Minibinder variants against a SnoaL-like protein

The target is a SnoaL-like domain-containing protein from Actinomycetes.

Target sequence: MQMSASNAFVEGFADFWKAPSPDRLTDHLHPDVVLVRPLSPPRHGLGAAQREFTRILGLLPDLHGEVDRWSQAGDVVFIEFRLIARLGSEVVEWPVVDRFLLRGDKAVERVSYFDSLPLLIKVVKHPSAWRGWLTTMRSRA

Starting binder sequence: PSIEEIVEMLMEEFKEFKRIMFQRLLDDGLSADQTIEIFADGFFNFQYEAGKVSDEEEFKRFMRARLREVHEELQQ

Modelled complex:
């Protein structure tokens, strides 16, 4: 039964995305983790991951996710899930695949794959979301 | 305020958002014209919903001209 660590990791991933928060990242990510996603340079370390996730939740406070399926190849786990958030009055949903490299029960690398163009177009076309995002940017200055 | 004045305010208020998102849409393969139309639609809806403009054609004419300038600046 070589899959218990991967199965536990995926269960934790699913639980995390039901109610995500930066503090809960420590349960799943190694302190030296490297995170890669579209439209962003790589992030190194748990602190950078938490800061980035805090910023993302500031823009999308109801962001959550639903796992559809997963598979593994040795220490590598692929998780297919859907991210769900509100942009203005519209609920948007986009598919994502995360590839994790595990060391023990925590990830040392995550690469996220998704098509960002449909999401970016929706952001630009929802003016109610712009005002909130602009206000959030100005309050941090 | 006139429609032109409203457009001028929007060009100043959303400056960093416009530049970052304009460039990212171009990088993803949209044409300048497609990108300009997406932004013009978003700005018009924003001002229409706020009750500040109602003439879509006139608003977008001014907005496209200013968004063309954003594109030109990004090419420099």

All structures and outcomes here are computed predictions, with no affinity measurements behind them.

What do E13D and R24M, both in the binder's first helix, do to the starting design? They are predicted to be neutral, so the start remains the baseline. Asp13 loses Glu13's faint touch on target Leu134, and Met24 keeps Arg24's contact with target Leu120 but not Leu39. New packing by binder Phe17, Met21 and Leu25 may offset these losses.

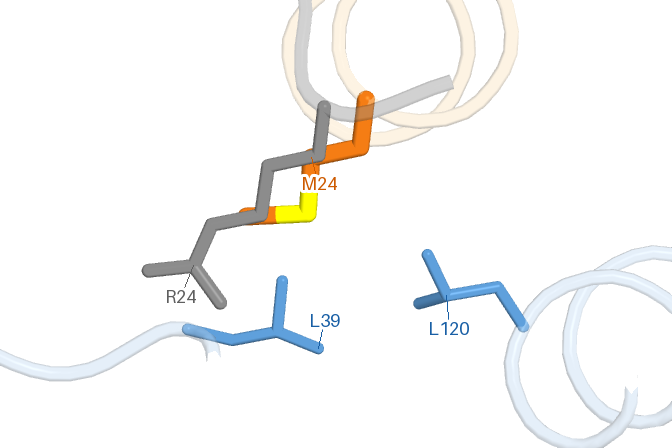
R24M beside target Leu39 and Leu120, with the old side chain gray, the new one orange and target residues blue. Dashes in these pictures mark polar contacts in a single prediction; the discussion ignores those that don't recur across predictions.

How does a candidate with E16D and G42K fare? Predicted affinity is lower. Binder Glu16 has no lasting target contact, while Gly42, in the second helix, grazes target Val124 and Pro127. A long lysine may crowd that spot, but the candidate cannot be placed reliably, and neither replacement is tested alone.

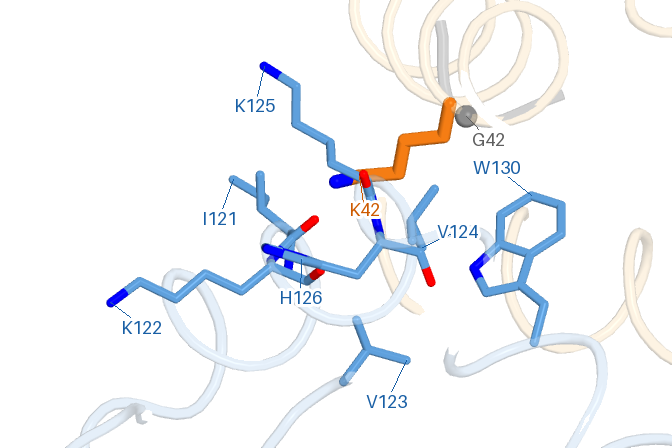
G42K laid onto the baseline's pose, near target Val124, Lys125 and His126.

What follows from F17Y, M21S and I38M together? The candidate is less likely to bind, by the model, and its position on the target is uncertain. In the baseline, Phe17 rests on target Trp130, Met21 on Leu120 and Val124, and Ile38 on Ile121, Val124 and Lys125. A small, polar serine plausibly covers this greasy surface poorly, though any of the three could contribute.

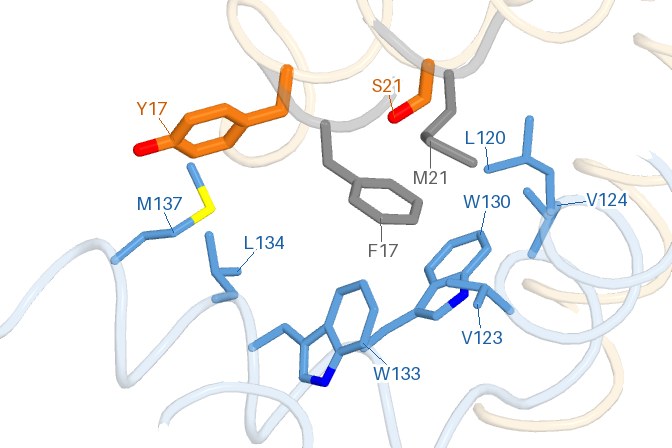
F17Y and M21S laid onto the baseline's pose, with target Leu120, Val124 and Trp130.

Do R24K, I38L and F39L change the prediction? They are expected to hurt. Each keeps its broad chemical class, yet no dependable complex emerges. Binder Phe39 lies against target Val124 and Trp130, and leucine may fill that space less well than a ring, but its effect cannot be separated from the other two.

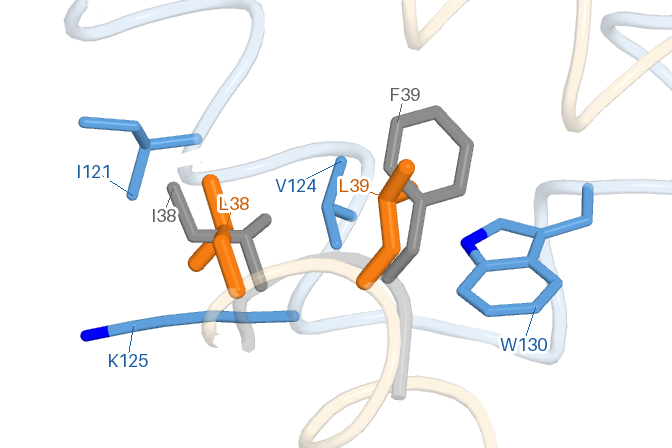
I38L and F39L with target Ile121, Val124, Lys125 and Trp130.

What about L30S alone, in the loop between the binder's helices? This replacement is predicted to be deleterious. Leu30 makes a hydrophobic contact with target Leu117. The model finds no clear placement for the serine version, but losing a nonpolar side chain beside a nonpolar patch is a reasonable explanation.

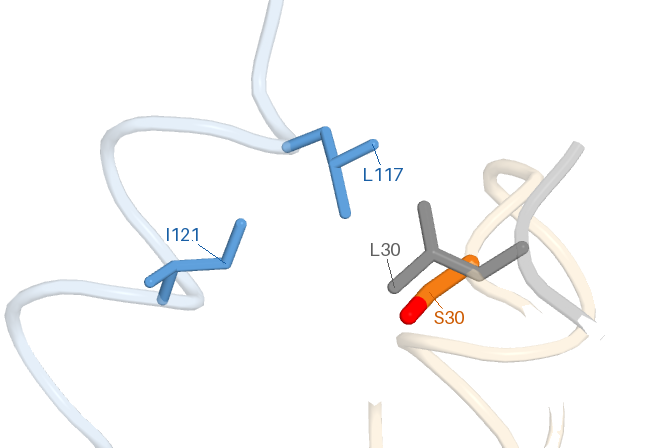
L30S beside target Leu117 and Ile121.

What happens with F46E, in the binder's second helix? Predicted affinity is much higher, and this candidate becomes the baseline. Phe46 leans on target Pro127 and Arg131, whereas Glu46 settles against His126, Pro127 and Ser128 and hydrogen-bonds to both the backbone and side chain of Ser128. A target helix begins here, and its exposed backbone NH groups probably suit a carboxylate far better than a ring. Binder Phe17 and Lys18 also gain contacts with target Met137 and Trp130, respectively.

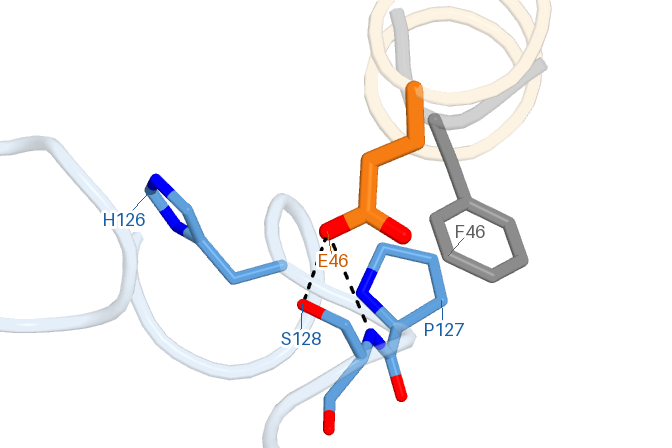
F46E with target His126, Pro127 and Ser128, the old binder laid onto the new pose.

How do I20V, M21E and E46M compare with this baseline? They are expected to hurt badly, and the binding arrangement becomes unclear. Methionine cannot reproduce Glu46's hydrogen bonds to target Ser128, and Glu21 puts a charge where Met21 meets target Leu120 and Val124. Either could be costly, as could shortening binder Ile20 beside target Met137.

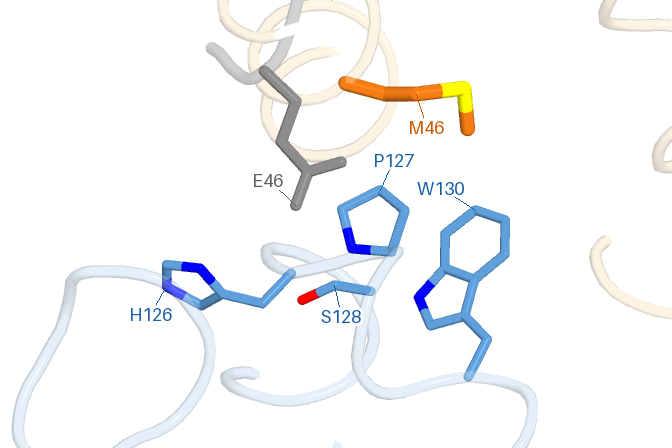
E46M with target His126, Pro127, Ser128 and Trp130.

What does G42Y do by itself? By the model, it makes the design far less likely to bind. Binder Gly42 just brushes target Lys125 and Pro127, and the tyrosine version yields no trustworthy complex. As with lysine, the likely problem is space: having no side chain may let the second helix lie close to the target.

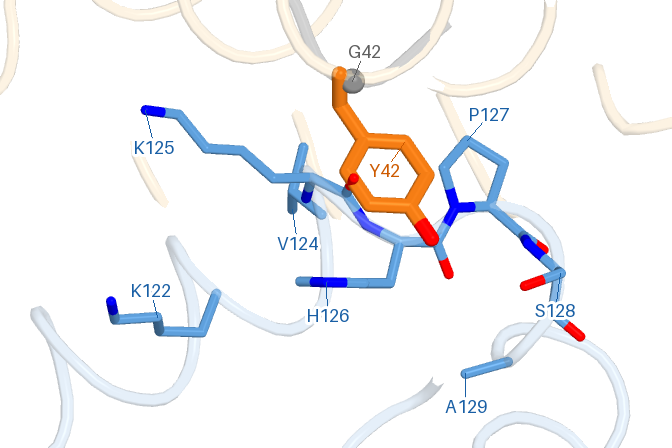
G42Y laid onto the baseline's pose, near target Val124, Lys125, His126 and Pro127.

Where do F14Y and K18I, in the first helix, leave the design? Its predicted affinity is lower. Binder Phe14 touches target Trp130, Arg131 and Leu134, while Tyr14 shifts to Pro127 and Trp130. Ile18 meets target Trp130 as Lys18 does, and binder Glu13 gains a salt bridge to target Arg131. These mixed changes do not clearly explain the decline.

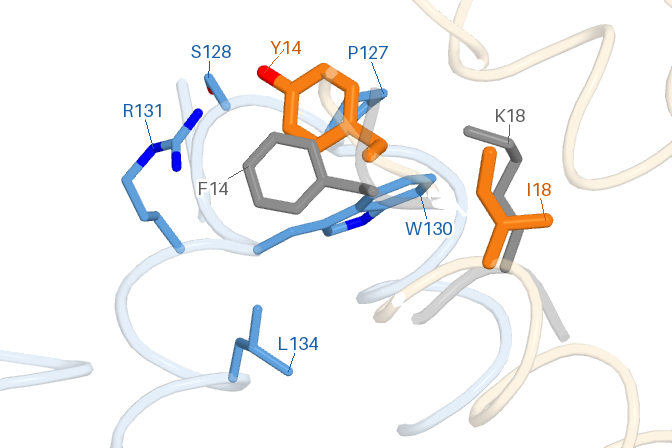
F14Y and K18I with target Pro127, Trp130, Arg131 and Leu134.

What is the effect of pairing M21E with E46W? The pair is predicted to be strongly deleterious. Glu21 hydrogen-bonds to target Trp133 but gives up Met21's packing against Leu120 and Val124. Trp46 touches only target Pro127, and the bonds to Ser128 vanish. The candidate seems mismatched at both sites, with charge on a hydrophobic patch and a ring at a polar one.

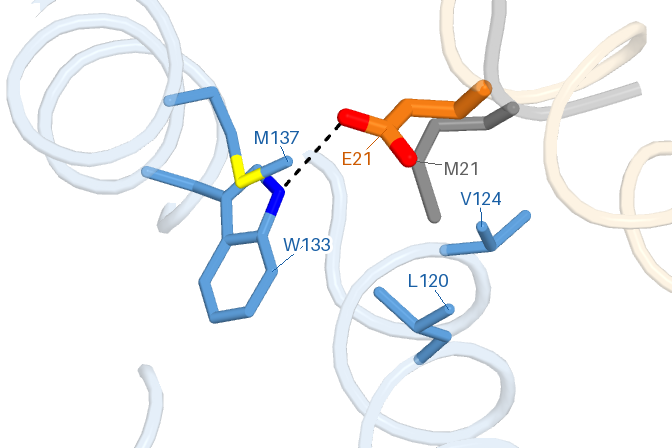
M21E among target Leu120, Val124, Trp133 and Met137.

How does the first helix respond to F17E, R24M and D28R? The set is predicted to be beneficial, and all three join Glu46 in the baseline. Glu17 keeps Phe17's contacts with target Trp130 and Leu134 and adds a salt bridge to Arg131. Met24 spans target Leu120 and Met137, the latter no longer covered by binder position 17. Arg28 touches target Leu117, as Asp28 does, and adds a hydrogen bond to Ser116. The new polar links may drive the gain, but no replacement is isolated.

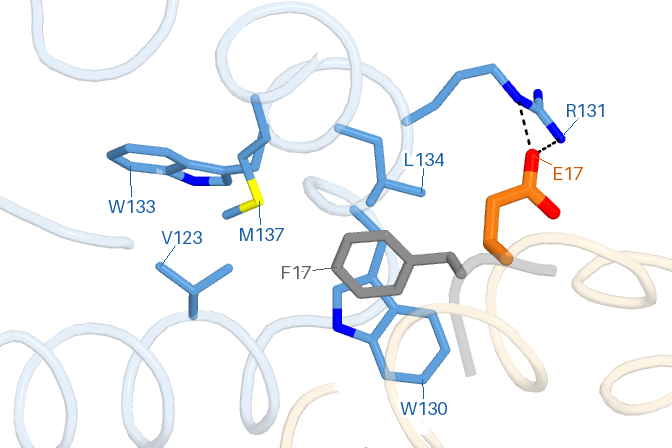
F17E with target Trp130, Arg131, Leu134 and Met137.

What comes of K18E, R28I and E46D? Predicted affinity is much lower. Glu18 all but loses Lys18's contact with target Trp130, and Ile28 stays on target Leu117 without Arg28's bond to Ser116. The shorter Asp46 reaches target Pro127 but makes no bond to Ser128 in this candidate. The losses at these separate sites may add up.

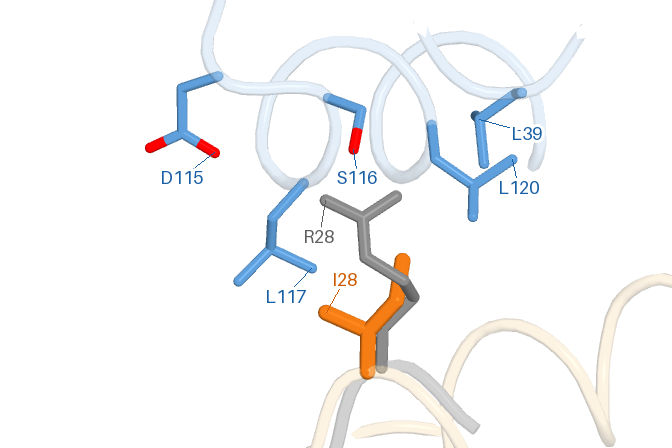
R28I near target Ser116, Leu117 and Leu120.

Do M24Y and I38Q make a difference? Together they are expected to hurt. Tyr24 keeps target Met137 but trades Leu120 for Leu134. Gln38 hydrogen-bonds to target Lys125 in place of Ile38's packing against Ile121, Val124 and Lys125, and binder Arg28 slips off target Leu117. Thinner hydrophobic cover along this target helix is a plausible cause.

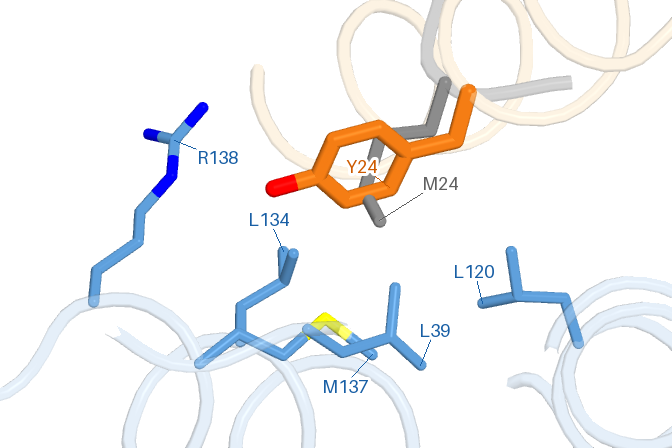
M24Y with target Leu120, Leu134 and Met137.

How about L30V with G42H? This candidate is far less likely to bind, by the model. Val30 preserves Leu30's contact with target Leu117. His42 now presses on target Lys125, while binder Ile38 loses target Val124 and Lys125, and binder Phe43 loses target Pro127. This suggests that a bulky residue at 42 pries the second helix away, consistent with the lysine and tyrosine results.

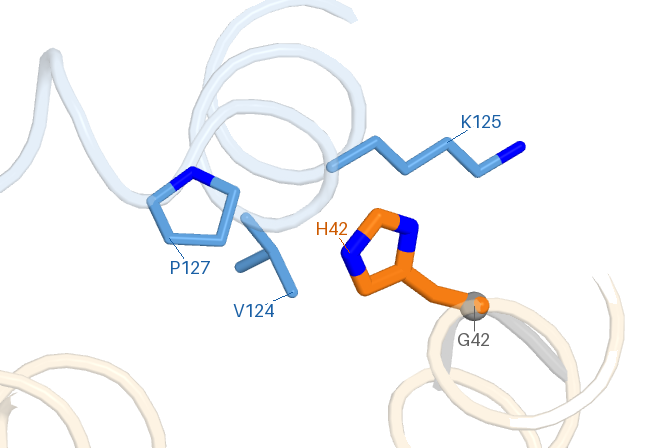
G42H with target Val124, Lys125 and Pro127, the old binder laid onto the new pose.

What does E46A do on its own? It is predicted to be deleterious. Ala46 only grazes target Pro127, Glu46's hydrogen bonds to target Ser128 are gone, and binder Phe14 also loses that serine. Since alanine adds no bulk, the result suggests that glutamate contributes through its own interactions, beyond simply removing the original ring.

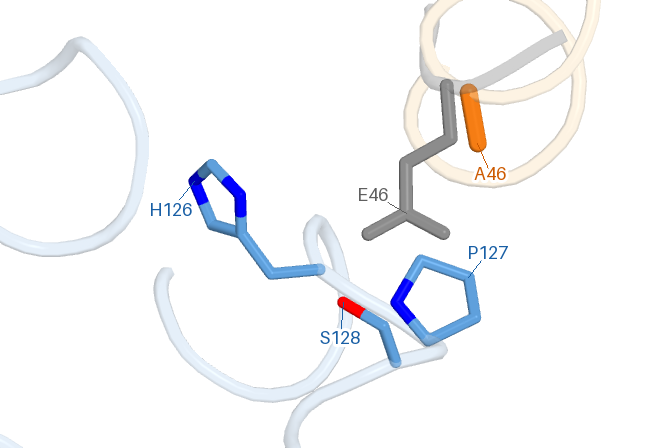
E46A beside target His126, Pro127 and Ser128.

And if F39I is combined with E46D? Predicted affinity is about the same, and the baseline stands. Ile39 covers target Val124 and Trp130 as Phe39 does. Asp46 this time hydrogen-bonds to the backbone of target Ser128, though it lacks Glu46's other contacts. The shorter acid may suffice when that bond forms, so it need not explain the earlier drop alongside K18E and R28I.

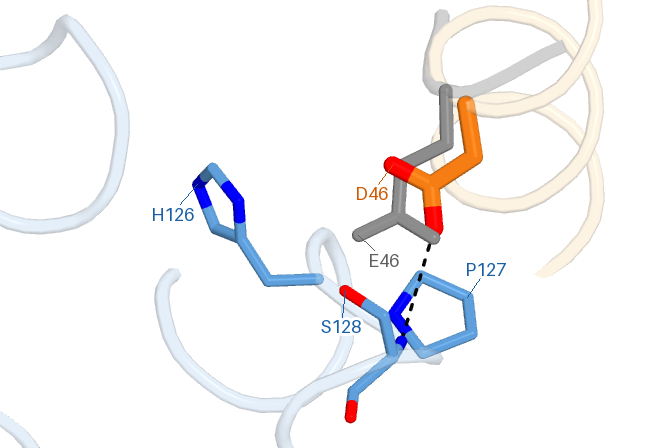
E46D beside target His126, Pro127 and Ser128.

What do M21F and I38E bring? They are expected to help, and both enter the baseline. Phe21 retains Met21's contacts with target Val124, Trp130 and Leu134 and extends to Leu120 and Val123. Glu38 gives up Ile38's contact with target Val124 but stays on Ile121 and forms a salt bridge to Lys125, which neutral glutamine cannot do. Fuller packing, charge pairing or both may account for the gain.

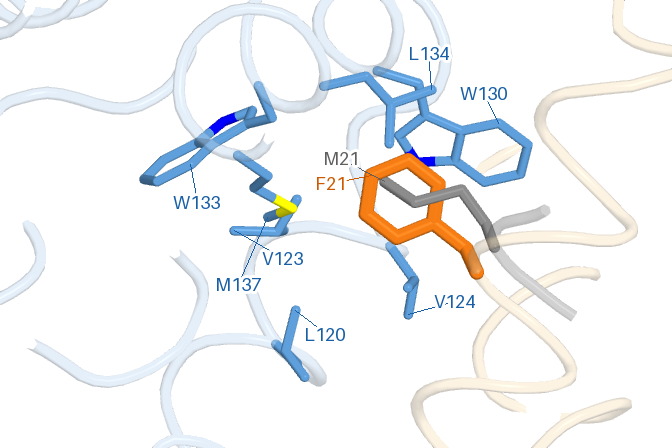
M21F among target Leu120, Val123, Val124, Trp130 and Leu134.

How does a candidate carrying F14Y, E38I and D41E compare? It is predicted to be neutral and is not carried forward. Tyr14 touches target Pro127, Ser128 and Trp130 just as Phe14 does. Ile38 swaps the salt bridge to target Lys125 for wider packing, while Glu41 forms a bridge to that lysine, which Asp41 scarcely reaches. The charge partner can apparently come from either binder position, though a new salt bridge from binder Arg28 to target Asp115 may also compensate.

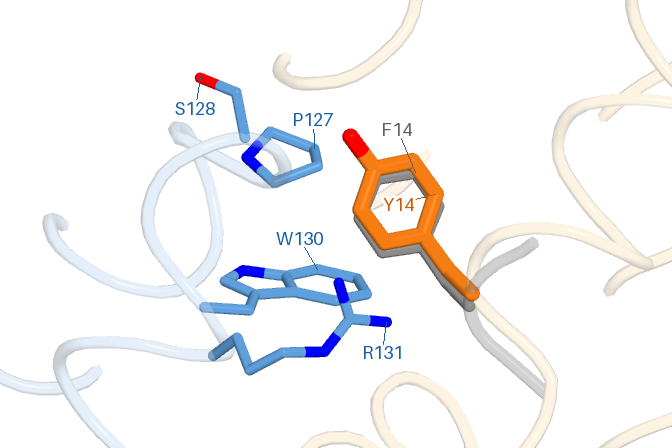
F14Y with target Pro127, Ser128, Trp130 and Arg131.

The best design overall carries F17E, M21F, R24M, D28R, I38E and F46E. Its predicted affinity is much higher than the start's, and its interface is modelled with confidence.

Final binder sequence: PSIEEIVEMLMEEFKEEKRIFFQMLLDRGLSADQTIEEFADGFFNEQYEAGKVSDEEEFKRFMRARLREVHEELQQ

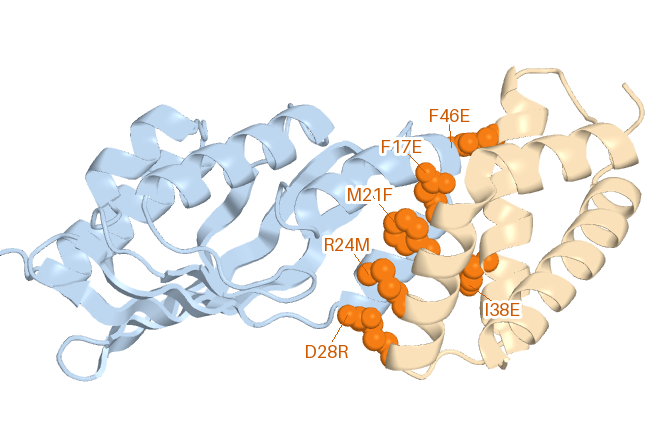
The whole final complex, with the target pale blue, the binder pale orange and side chains that differ from the start as orange spheres.

Against this target, the predictions favor a hydrophobic center bordered by well-matched polar groups. Binder Phe21 sits in that center and, with Phe14, Ile20, Met24, Leu25, Leu30, Phe39 and Phe43, covers the target surface around Leu120, Ile121, Val124, Trp130 and Leu134. These positions suit nonpolar side chains, with tyrosine at 14 and isoleucine at 39 tolerated in some combinations.

At the border, the best-supported preference is an acid at binder position 46, most consistently glutamate, that hydrogen-bonds to target Ser128. Evidence from combined replacements also favors Glu17 facing target Arg131, Arg28 facing target Ser116, and a glutamate at 38 or 41 facing target Lys125. The predictions argue for keeping glycine at binder position 42 and avoiding bulk there, and against serine at 30, small polar or charged residues at 21, and nonpolar residues at 46.